Designing a Minibinder Against a tRNA Methyltransferase

The site we wanted to cover posed a mixed chemical problem. Its middle was a strand with backbone groups open to pairing and a tryptophan at one end. Around it lay many lysines and arginines, several histidines, and a few scattered glutamates. A binder had to satisfy the backbone, cover greasy and aromatic patches, and place its acids near the bases without bringing them up against the target's own acids. The target was tRNA (guanosine(18)-2'-O)-methyltransferase from Planctomycetaceae, possibly one domain of it. Every structure and every ranking described here was computed by a model; no binding was measured.

The target sequence was: MTDKNLLHYLQQFLTPERLERFEEVLNFRTKHITVVLENFFKPHNASAVLRSCDCFGIQEMQRIDRDHVHKINRDITRGAQKWVTTKLWQNPETCTKDCLQSLKERNYRLIATSPEPTATSLFDLDLTEPVAIMFGREKTGLSEEAMNAADECVTIPMFGFTESYNVSVSVALCLNELVHRLHNSDRDWHLTEAEKDEIRLAWVKRCLPNIHTLEKHYRRTQ

The starting minibinder, 89 residues long, was: MEKEKAYLEIRKELSTYDVILYLEDGTWEIYVYRNVESMIKQMIKKLENNDIESASVEITYKESGKTIEVDEELSLEEVEEILYEVLGQ

Modelled complex:
Amino acid sequence: MTDKNLLHYLQQFLTPERLERFEEVLNFRTKHITVVLENFFKPHNASAVLRSCDCFGIQEMQRIDRDHVHKINRDITRGAQKWVTTKLWQNPETCTKDCLQSLKERNYRLIATSPEPTATSLFDLDLTEPVAIMFGREKTGLSEEAMNAADECVTIPMFGFTESYNVSVSVALCLNELVHRLHNSDRDWHLTEAEKDEIRLAWVKRCLPNIHTLEKHYRRTQ
Amino acid sequence: MEKEKAYLEIRKELSTYDVILYLEDGTWEIYVYRNVESMIKQMIKKLENNDIESASVEITYKESGKTIEVDEELSLEEVEEILYEVLGQ
């Protein structure tokens, strides 16, 4: 449960224009789709995906980072790292299992992206239930463990000699299609008020340079 | 020498420990673990790798909304001890 008194206290340090902007953006955020990056190696690819999530209104991204190479390239993210909830799974031996098991417990269908000719077209993916779309490492794709855990495998149709996109491009193409369909569906993809409050508090905290001093002051006046 | 203090915000979710690590340079990251032992060991290691000498700790239980706050600067040994005491076992 979000501390709404703390939220209201902290909001006084932001302009009304900033708070109004938060509400506009929250109205288009969703957790109905989440993105899973399995062991991306290059920082620019993960940074590009994070920016795409922000642009498409995907609130939560999972990064399975077995090799501990996670870095944010701020020239690429352009501030998106403040607004997108990026969850890092770094246990070297269990990170994939832990992430995917957690998503299953949250009722996500696990969707593998694959260039396999037998995969279902992305355009036919059912969005009735929440989906977690998994993308694998640049050269080797998804691990066998992730592929075996998937409930469904989808592909982006391709018509040339090249059989795969750059991984960050693949994410953007998937999100463009799926978010468009979701927005035009009868499915209620919006955040609940409880989810919005949690995110409001997180975003306010990310905007305030002396947040921990402010929280100490708040606690002393309670 | 610029990153001498950190802030740990730990959220006990239903099946995970979601840890927000704030550094003084304004950076922050969210790390997720399903095992308390792994969470504690990895967080202490991250603090050491960032040359952090002290941290404050806040623990929130998502189910109950209960919050435990230690708003003083703790040595890394004290952080480890508190995390094991509150979340361990």
């Amino acid at each position: 449960m979000t501390d709404k008194n703390l939220l209201h206290y902290l909001q006084q340090f932001l302009t009304p224009e900033r708070l109004e902007r938060f509400e506009e953006v929250l109205n288009f955020r969703t957790k109905h789709i989440t993105v899973v990056l399995e062991n991306f190696f290059k920082p620019h690819n993960a940074s590009a995906v994070l920016r795409s999530c922000d642009c498409f209104g995907i609130q939560e991204m999972q990064r399975i980072d077995r090799d501990h190479v996670h870095k944010i390239n701020r020239d690429i993210t352009r501030g998106a790292q403040k607004w997108v909830t990026t969850k890092l799974w770094q246990n070297p031996e269990t990170c994939t299992k832990d992430c995917l098991q957690s998503l299953k417990e949250r009722n996500y269908r696990l969707i593998a992206t694959s260039p396999e000719p037998t995969a279902t077209s992305l355009f036919d993916l059912d969005l009735t239930e929440p989906v977690a779309i998994m993308f694998g490492r640049e050269k080797t794709g998804l691990s066998e463990e992730a592929m075996n855990a998937a409930d469904e495998c989808v592909t982006i149709p391709m018509f040339g000699f090249t059989e795969s996109y750059n991984v960050s491009v693949s994410v953007a193409l998937c999100l463009n299609e799926l978010v468009h369909r979701l927005h035009n569906s009868d499915r209620d993809w919006h955040l609940t008020e409880a989810e919005k409050d949690e995110i409001r508090l997180a975003w306010v905290k990310r905007c305030l340079p002396n947040i921990h001093t402010l929280e100490k002051h708040y606690r002393r006046t309670q | 020498m610029e990153k001498e203090k950190a802030y740990l915000e730990i959220r006990k979710e239903l099946s995970t420990y979601d840890v927000i690590l704030y550094l003084e340079d304004g950076t922050w990251e969210i790390y997720v673990y399903r095992n308390v032992e792994s969470m504690i060991k990895q967080m202490i290691k991250k603090l050491e790798n960032n040359d952090i000498e002290s941290a404050s700790v806040e623990i929130t239980y998502k189910e109950s909304g209960k919050t435990i706050e230690v708003d003083e600067e703790l040595s890394l040994e004290e952080v480890e001890e508190i995390l094991y005491e509150v979340l361990g076992q």

The first variant carried Val32→Ile/Asp71→Asn. Val32, in the binder's third strand, packed on the target's Lys87 and Trp89 and shared a backbone hydrogen bond with Leu88. Asp71, in a loop, only grazed the target's Lys216. Predicted binding was weaker, and the starting design stayed the incumbent. Ile32 kept all its contacts, while Asn71 had none that held and the binder's Trp28 came off Lys82. Those small losses explain the result only in part.

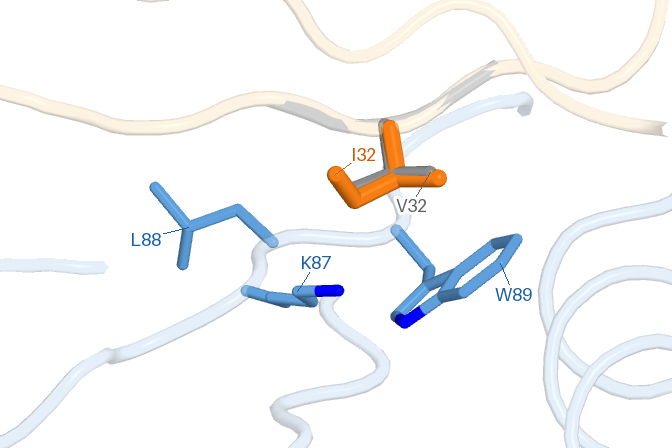
Val32→Ile beside the target's Lys87, Leu88 and Trp89, with the old side chain gray, the new one orange and target residues blue. In every panel, a dashed line is a polar contact in that particular model; only those that persist from model to model count as bonds in the text.

Next came Ile20→Leu/Glu29→Asp/Ile30→Met. Ile20, in strand 2, made slight contact with the target's Arg206. In strand 3, Glu29 hydrogen-bonded to His70 and packed on Leu88, and Ile30 shared a backbone hydrogen bond with Leu88. This variant scored far below the incumbent. The model could not place it reliably on the target, so there were no new contacts to read and no way to single out one substitution.

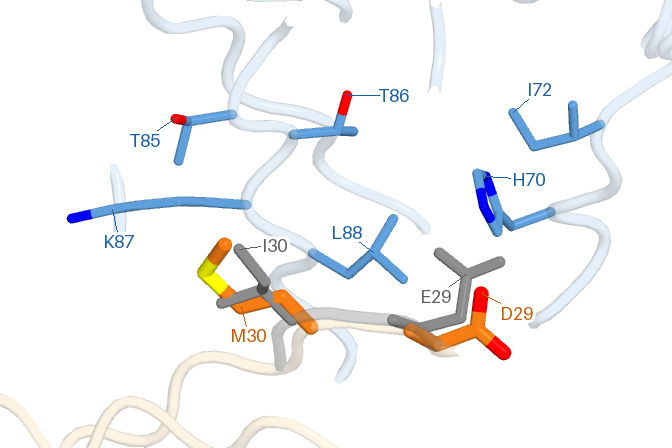
Ile30→Met and Glu29→Asp, laid onto the earlier design's pose, near the target's His70, Ile72, Thr85, Thr86, Lys87 and Leu88.

Another variant combined Tyr7→His/Arg34→Gly. Tyr7, in strand 1, packed on the target's His212. Arg34, in a loop, packed on Asp98 and Gln101 and formed a salt bridge with Glu105. The pair came out ahead in the prediction and became the new incumbent. His7 still packed on His212, but Gly34 merely brushed Asp98. The whole pose shifted, bringing the binder's Glu4 into a salt bridge with the target's Arg74 and Leu21 onto Ile72. Those new contacts may have repaid the lost salt bridge, though the two substitutions cannot be separated.

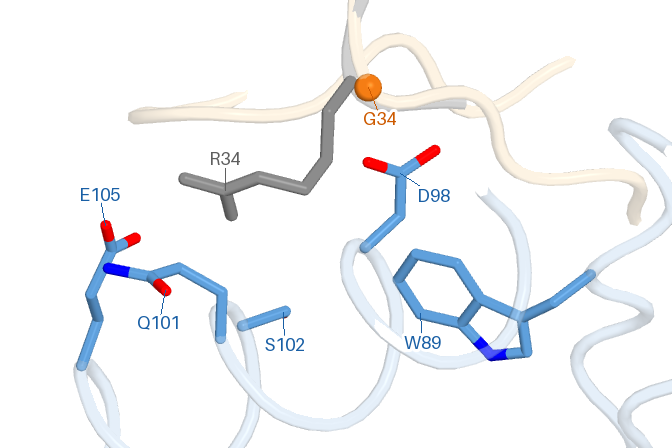
Arg34→Gly near the target's Trp89, Asp98, Gln101, Ser102 and Glu105.

On that background we looked at Ile30→Glu/Val32→Ala. Both old residues shared backbone hydrogen bonds with the target's Leu88, and Val32 also packed on Lys87 and Trp89. The variant was predicted to bind much more weakly. Both backbone bonds survived, as did the packing by Ala32, but the pose moved and Glu4 lost Arg74. Glu30 had gained no charged partner, which may have made its charge costly there.

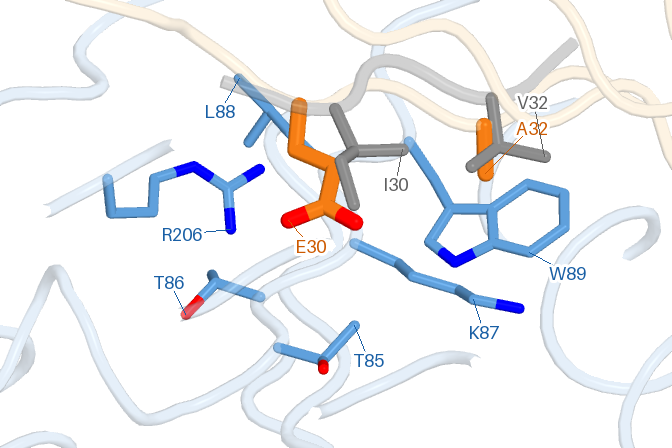
Ile30→Glu and Val32→Ala near the target's Thr85, Thr86, Lys87, Leu88, Trp89 and Arg206.

Then Glu9→Tyr/Ile30→Gln. Glu9, in strand 1, formed a salt bridge with the target's Lys205 while sitting close to Glu215, a like charge; Ile30 had its backbone bond to Leu88. Predicted binding was far weaker, and the incumbent stood. No dependable pose emerged. Tyrosine cannot replace glutamate's charge beside Lys205, which may have contributed.

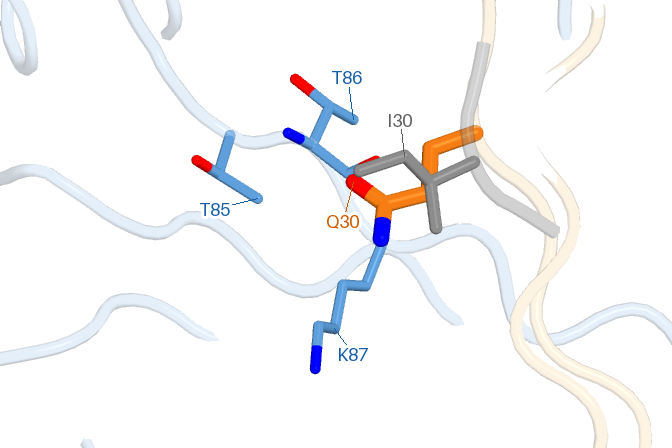
Ile30→Gln near the target's Thr85, Thr86 and Lys87.

The following variant was Leu23→Trp/Tyr31→Leu/Glu58→Asp. Leu23, in strand 2, packed on the target's Arg74; Tyr31, in strand 3, on Leu88 and Gln90. Glu58, in strand 4, paired with Arg219 but lay near Glu215. The trio scored below the incumbent. Trp23 packed on Ile72 instead, Leu31 kept Leu88 but lost Gln90, and Asp58 lost Arg219 while remaining near Glu215. Losing the aromatic ring at 31 probably reduced coverage, though the other changes cloud the picture.

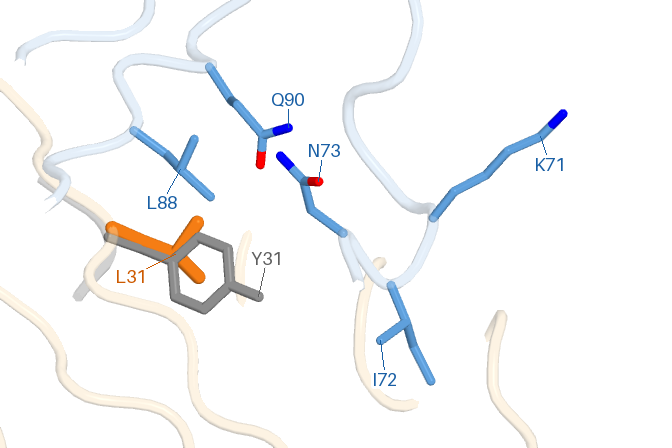
Tyr31→Leu near the target's Lys71, Ile72, Asn73, Leu88 and Gln90.

We turned to Tyr22→Trp/Val32→Ala/Asn49→Tyr. Tyr22, in strand 2, hydrogen-bonded to the target's Lys205 and packed on Ile211. Val32 packed on Lys87 and Trp89, and Asn49, in helix 1, on His70. This combination was predicted to strengthen binding, and it replaced the incumbent. Trp22 now packed on Lys205, Arg206, Ile211 and His212, and Tyr49 on His70 and Lys71. Ala32 kept its backbone bond and Trp89 but let go of Lys87. The broader aromatic surfaces at 22 and 49 are a likely reason, though no variant isolated either.

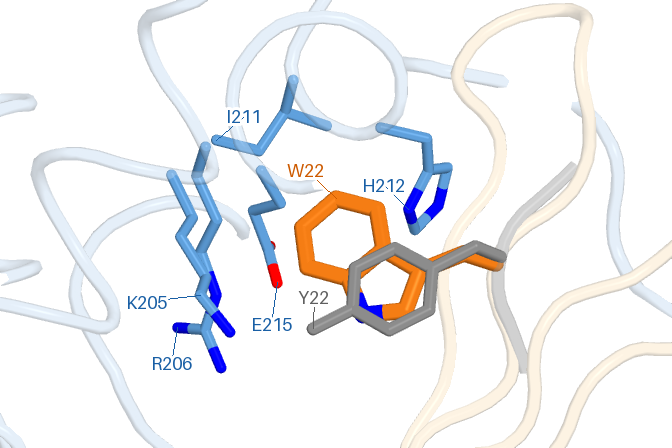
Tyr22→Trp near the target's Lys205, Arg206, Ile211, His212 and Glu215.

Against this incumbent stood Thr27→Glu/Ile30→Glu/Glu69→Ile. Thr27, in strand 3, packed on the target's Arg74 and Ile76; Ile30 held its backbone bond to Leu88; Glu69, in strand 5, packed on and paired with Arg219. The variant fell far behind in the prediction. Glu27 gained a salt bridge with Arg78, and Glu30 gained one with Arg206 plus a side-chain hydrogen bond to the backbone of Thr86. Ile69 kept only its packing. The new charge pairs apparently did not cover the losses, which included the backbone bond at 30.

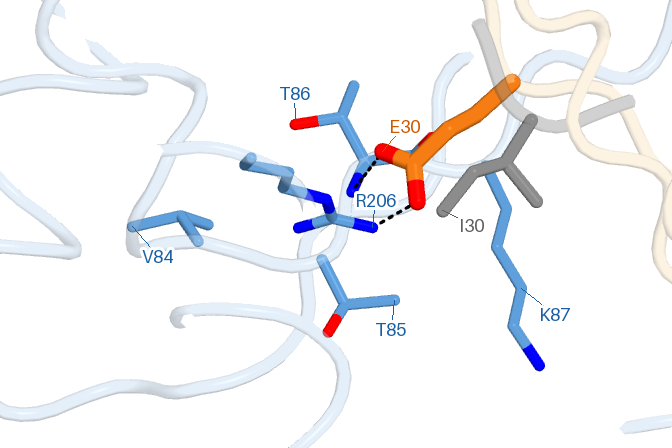
Ile30→Glu near the target's Val84, Thr85, Thr86, Lys87 and Arg206.

Arg11→Pro/Asp18→Asn/Gln42→Ile followed. Arg11, in strand 1, sat near the target's Lys205, a like charge. Asp18, in strand 2, packed on and paired with Lys87, and Gln42, in helix 1, lightly touched Pro92. Predicted binding dropped sharply, with no trustworthy placement to inspect. Proline tends to disrupt strands, so Arg11→Pro is one suspect, and the lost charge at 18 is another.

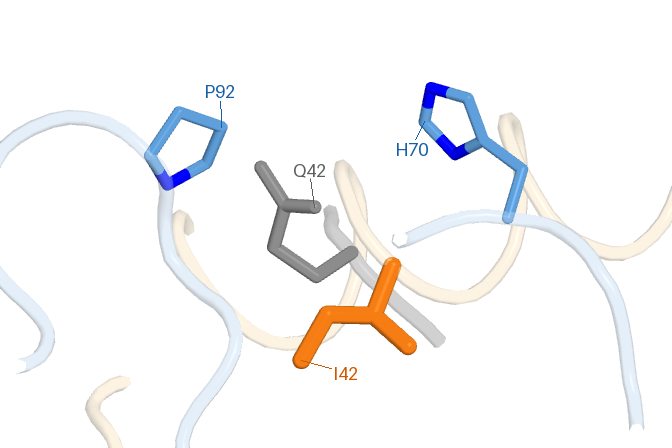
Gln42→Ile, laid onto the earlier design's pose, near the target's His70 and Pro92.

Asp18→Asn returned in Leu14→Phe/Asp18→Asn/Ala32→Glu. Leu14, in a loop, packed on the target's Glu105, Asp18 still paired with Lys87, and Ala32 packed on Trp89 besides its backbone bond to Leu88. Again the variant was predicted to bind far more weakly, and again its pose was too uncertain to read. A charged side chain where alanine had packed against Trp89 may have been part of the trouble.

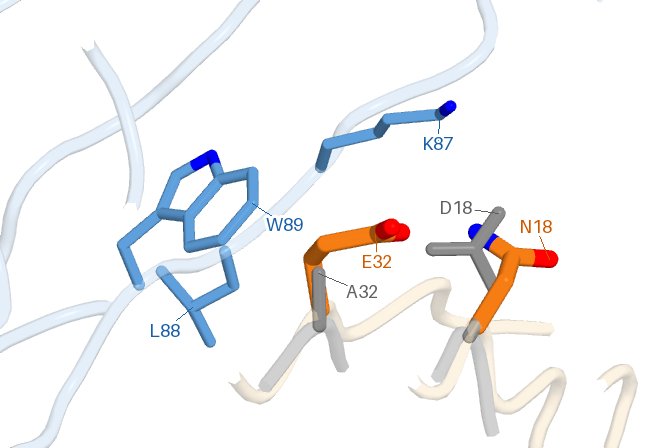
Ala32→Glu and Asp18→Asn near the target's Lys87, Leu88 and Trp89.

With Tyr17→Val/Lys45→Glu we moved to the margins. Tyr17, in strand 2, had no lasting contact with the target, and Lys45, in helix 1, packed on His70. The prediction hardly moved, and the incumbent was kept. Val17 also touched nothing, and Glu45 made only faint contact with His70. Neither position seems to carry much of the interface.

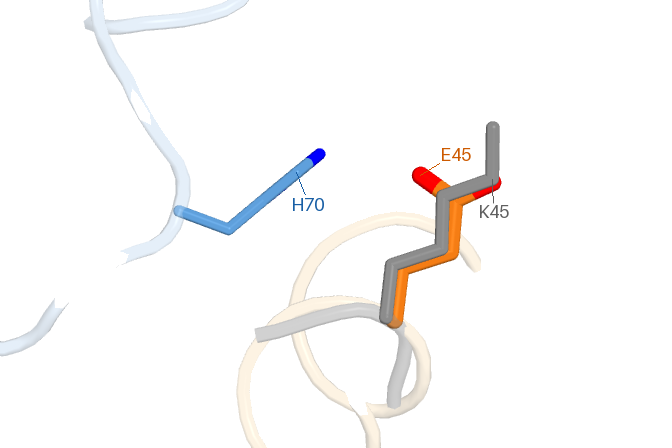
Lys45→Glu near the target's His70.

Glu4→Leu/Ala32→Asn/Glu58→Asp was another triple. Glu4, in a loop, formed a salt bridge with the target's Arg74; Ala32 packed on Trp89 and held Leu88 through its backbone; Glu58 scarcely met Arg219. The variant came out behind. Asn32 added packing on Lys87 and a side-chain hydrogen bond to the backbone of Leu88, but Leu4 gave up the salt bridge and Asp58 sat near the like-charged Glu215. Losing the charge pair at Arg74 is a plausible cause.

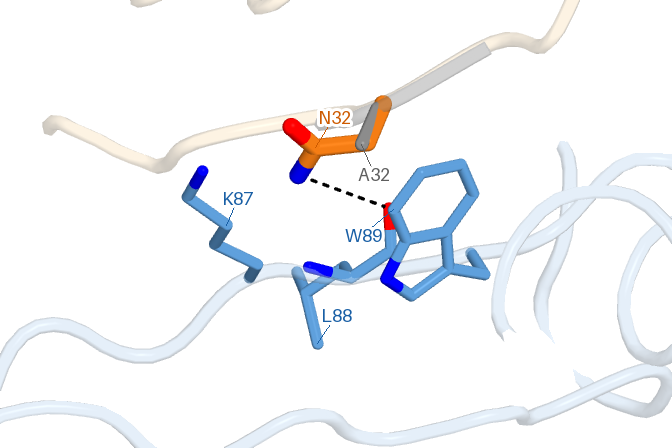
Ala32→Asn near the target's Lys87, Leu88 and Trp89.

Thr27→Ser/Ile30→Glu revisited strand 3, where Thr27 packed on the target's Arg74 and Ile76 and Ile30 held Leu88 by its backbone. It was predicted to weaken binding. Ser27 kept Arg74 but lost Ile76. Glu30 kept the backbone bond and added a salt bridge with Arg206, yet that gain did not rescue the variant. Serine's smaller side chain may explain the lost packing at 27.

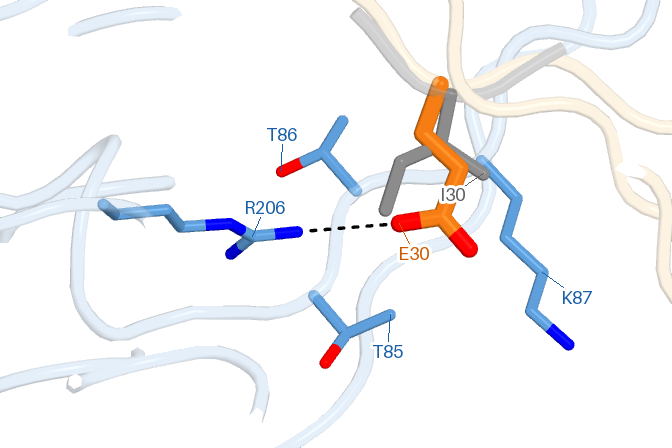
Ile30→Glu near the target's Thr85, Thr86, Lys87 and Arg206.

Three tyrosines arrived together in Arg11→Tyr/Leu14→Tyr/Trp28→Tyr. Arg11 lay near the target's Lys205, Leu14 packed on Glu105, and Trp28, in strand 3, packed on Gln81, Lys82 and Arg206. Predicted binding was weaker. Tyr11 made no lasting contact and Tyr14 only a fleeting one. Tyr28 hydrogen-bonded to the backbone of Gln81 and packed on Arg206, but no longer on Lys82. Tyrosine is smaller than tryptophan, so it probably covered less there.

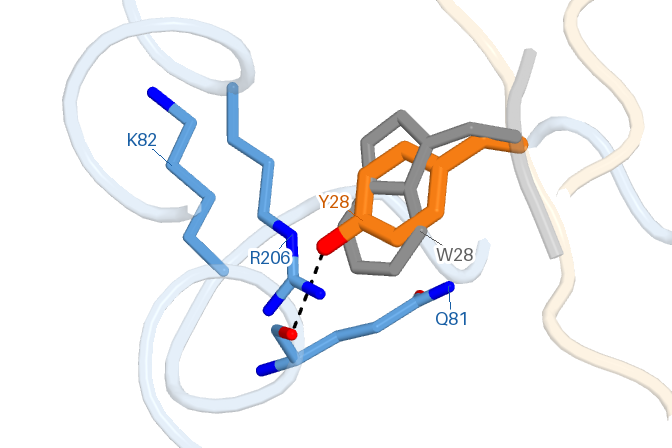
Trp28→Tyr near the target's Gln81, Lys82 and Arg206.

For Asp25→Arg/Ser38→Glu/Asp71→Leu, the old contacts were a salt bridge from Asp25, in a loop, to the target's Arg74; a hydrogen bond from Ser38, in helix 1, to Asn91; and a faint touch of Asp71 on Lys216. The variant scored far below the incumbent, without a pose we could rely on. Reversing the charge beside Arg74 would be expected to cause repulsion, though its two companions may share the blame.

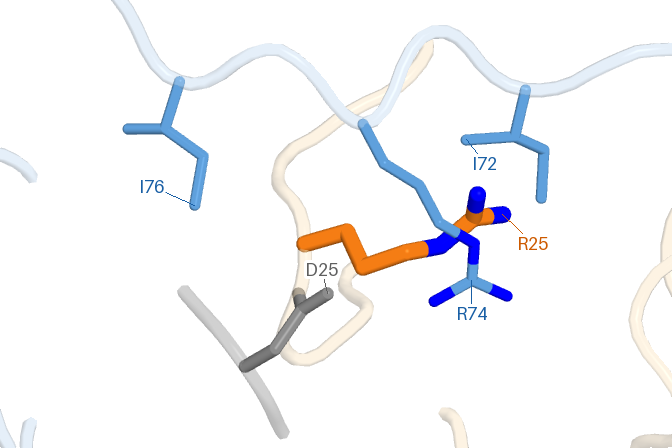
Asp25→Arg, laid onto the earlier design's pose, near the target's Ile72, Arg74 and Ile76.

Tyr31→Phe/Tyr49→Phe/Glu58→Lys removed two hydroxyls and reversed a charge. Tyr31 packed on the target's Leu88 and Gln90, Tyr49 on His70 and Lys71, and Glu58 barely reached Arg219. The result was level with the incumbent, which therefore stayed. Both phenylalanines kept the packing of the tyrosines they replaced, and Lys58 had no lasting contact. The rings, rather than their hydroxyls, appear to do the work.

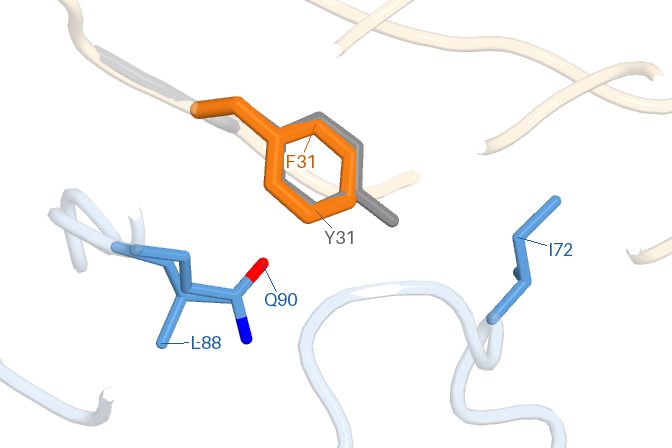
Tyr31→Phe near the target's Ile72, Leu88 and Gln90.

Met1→Gly/Ile30→Glu gave a cleaner view of position 30, because Met1, in a loop, had no steady contact with the target. Ile30 again held Leu88 by its backbone. The variant was predicted to bind more weakly. Gly1 touched nothing; Glu30 kept the backbone bond and paired with Arg206. The cost of placing a charge in isoleucine's position may have outweighed that salt bridge.

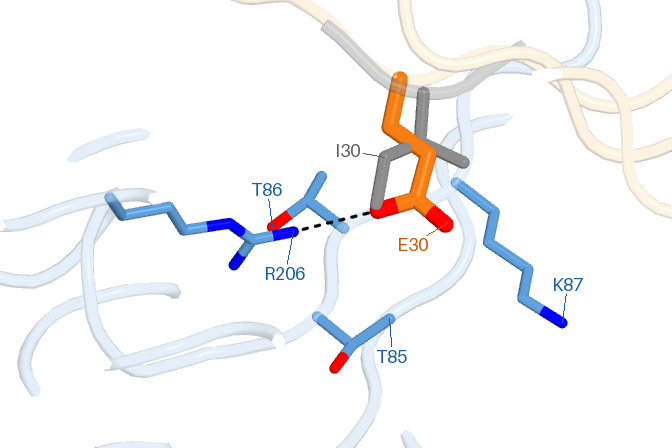
Ile30→Glu near the target's Thr85, Thr86, Lys87 and Arg206.

Glu29→His/Ile30→Tyr changed the same stretch. Glu29 hydrogen-bonded to the backbone of the target's Asn73 and packed on Asn73 and Leu88, while Ile30 had its backbone bond to Leu88. Predicted binding was essentially unchanged, so the incumbent held. His29 kept the hydrogen bond but lost the packing; Tyr30 kept the backbone bond and packed on Thr85 and Lys87. Those gains and losses may have offset each other.

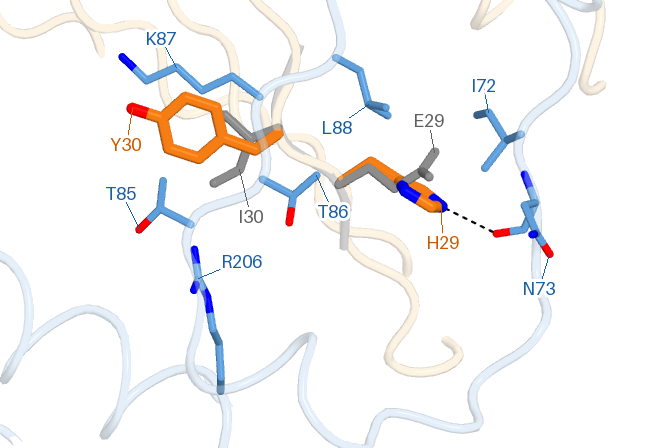
Ile30→Tyr and Glu29→His near the target's Ile72, Asn73, Thr85, Thr86, Lys87, Leu88 and Arg206.

The best design overall was therefore the one carrying Tyr7→His/Arg34→Gly and Tyr22→Trp/Val32→Ala/Asn49→Tyr, predicted to bind far more tightly than the start: MEKEKAHLEIRKELSTYDVILWLEDGTWEIYAYGNVESMIKQMIKKLEYNDIESASVEITYKESGKTIEVDEELSLEEVEEILYEVLGQ

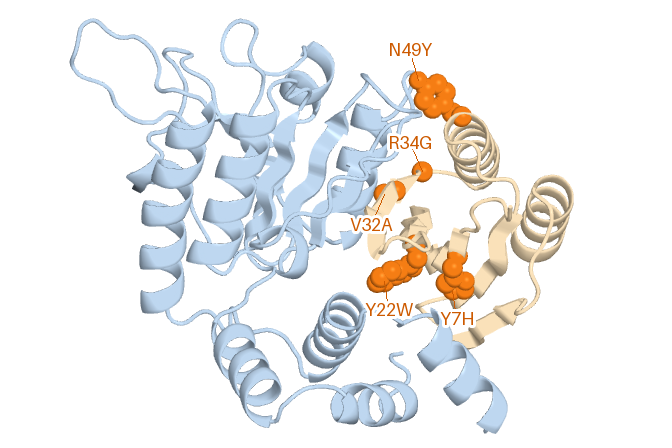
The whole final complex, with the target pale blue, the binder pale orange and the side chains that differ from the start shown as orange spheres.

What, then, do the predictions favor at this site? Along strand 3, they favor keeping the backbone bonds to the target's Leu88. Position 30 wants an uncharged side chain: isoleucine served, tyrosine was tolerated, and glutamate lost every time, even when it paired with Arg206. Position 32 accepted a small alanine, whereas the larger or polar replacements came out behind, always in company. Aromatic rings suit 22, 31 and 49, over Lys205 to His212, Leu88 with Gln90, and His70 with Lys71. Tryptophan looks preferable at 28, though tyrosine there was never tried alone.

Acids belong near the target's bases: Glu4 and Asp25 by Arg74, Glu9 by Lys205, Asp18 by Lys87 and Glu69 by Arg219. Variants that removed these acids all fell behind, but each carried other substitutions, so the advice is firm as chemistry and tentative as evidence. Positions 17, 45 and 58 appear more forgiving. The things to avoid are a charge at 30, a basic residue beside Arg74, proline in strand 1, and trust in a new salt bridge to repay lost packing or backbone contact.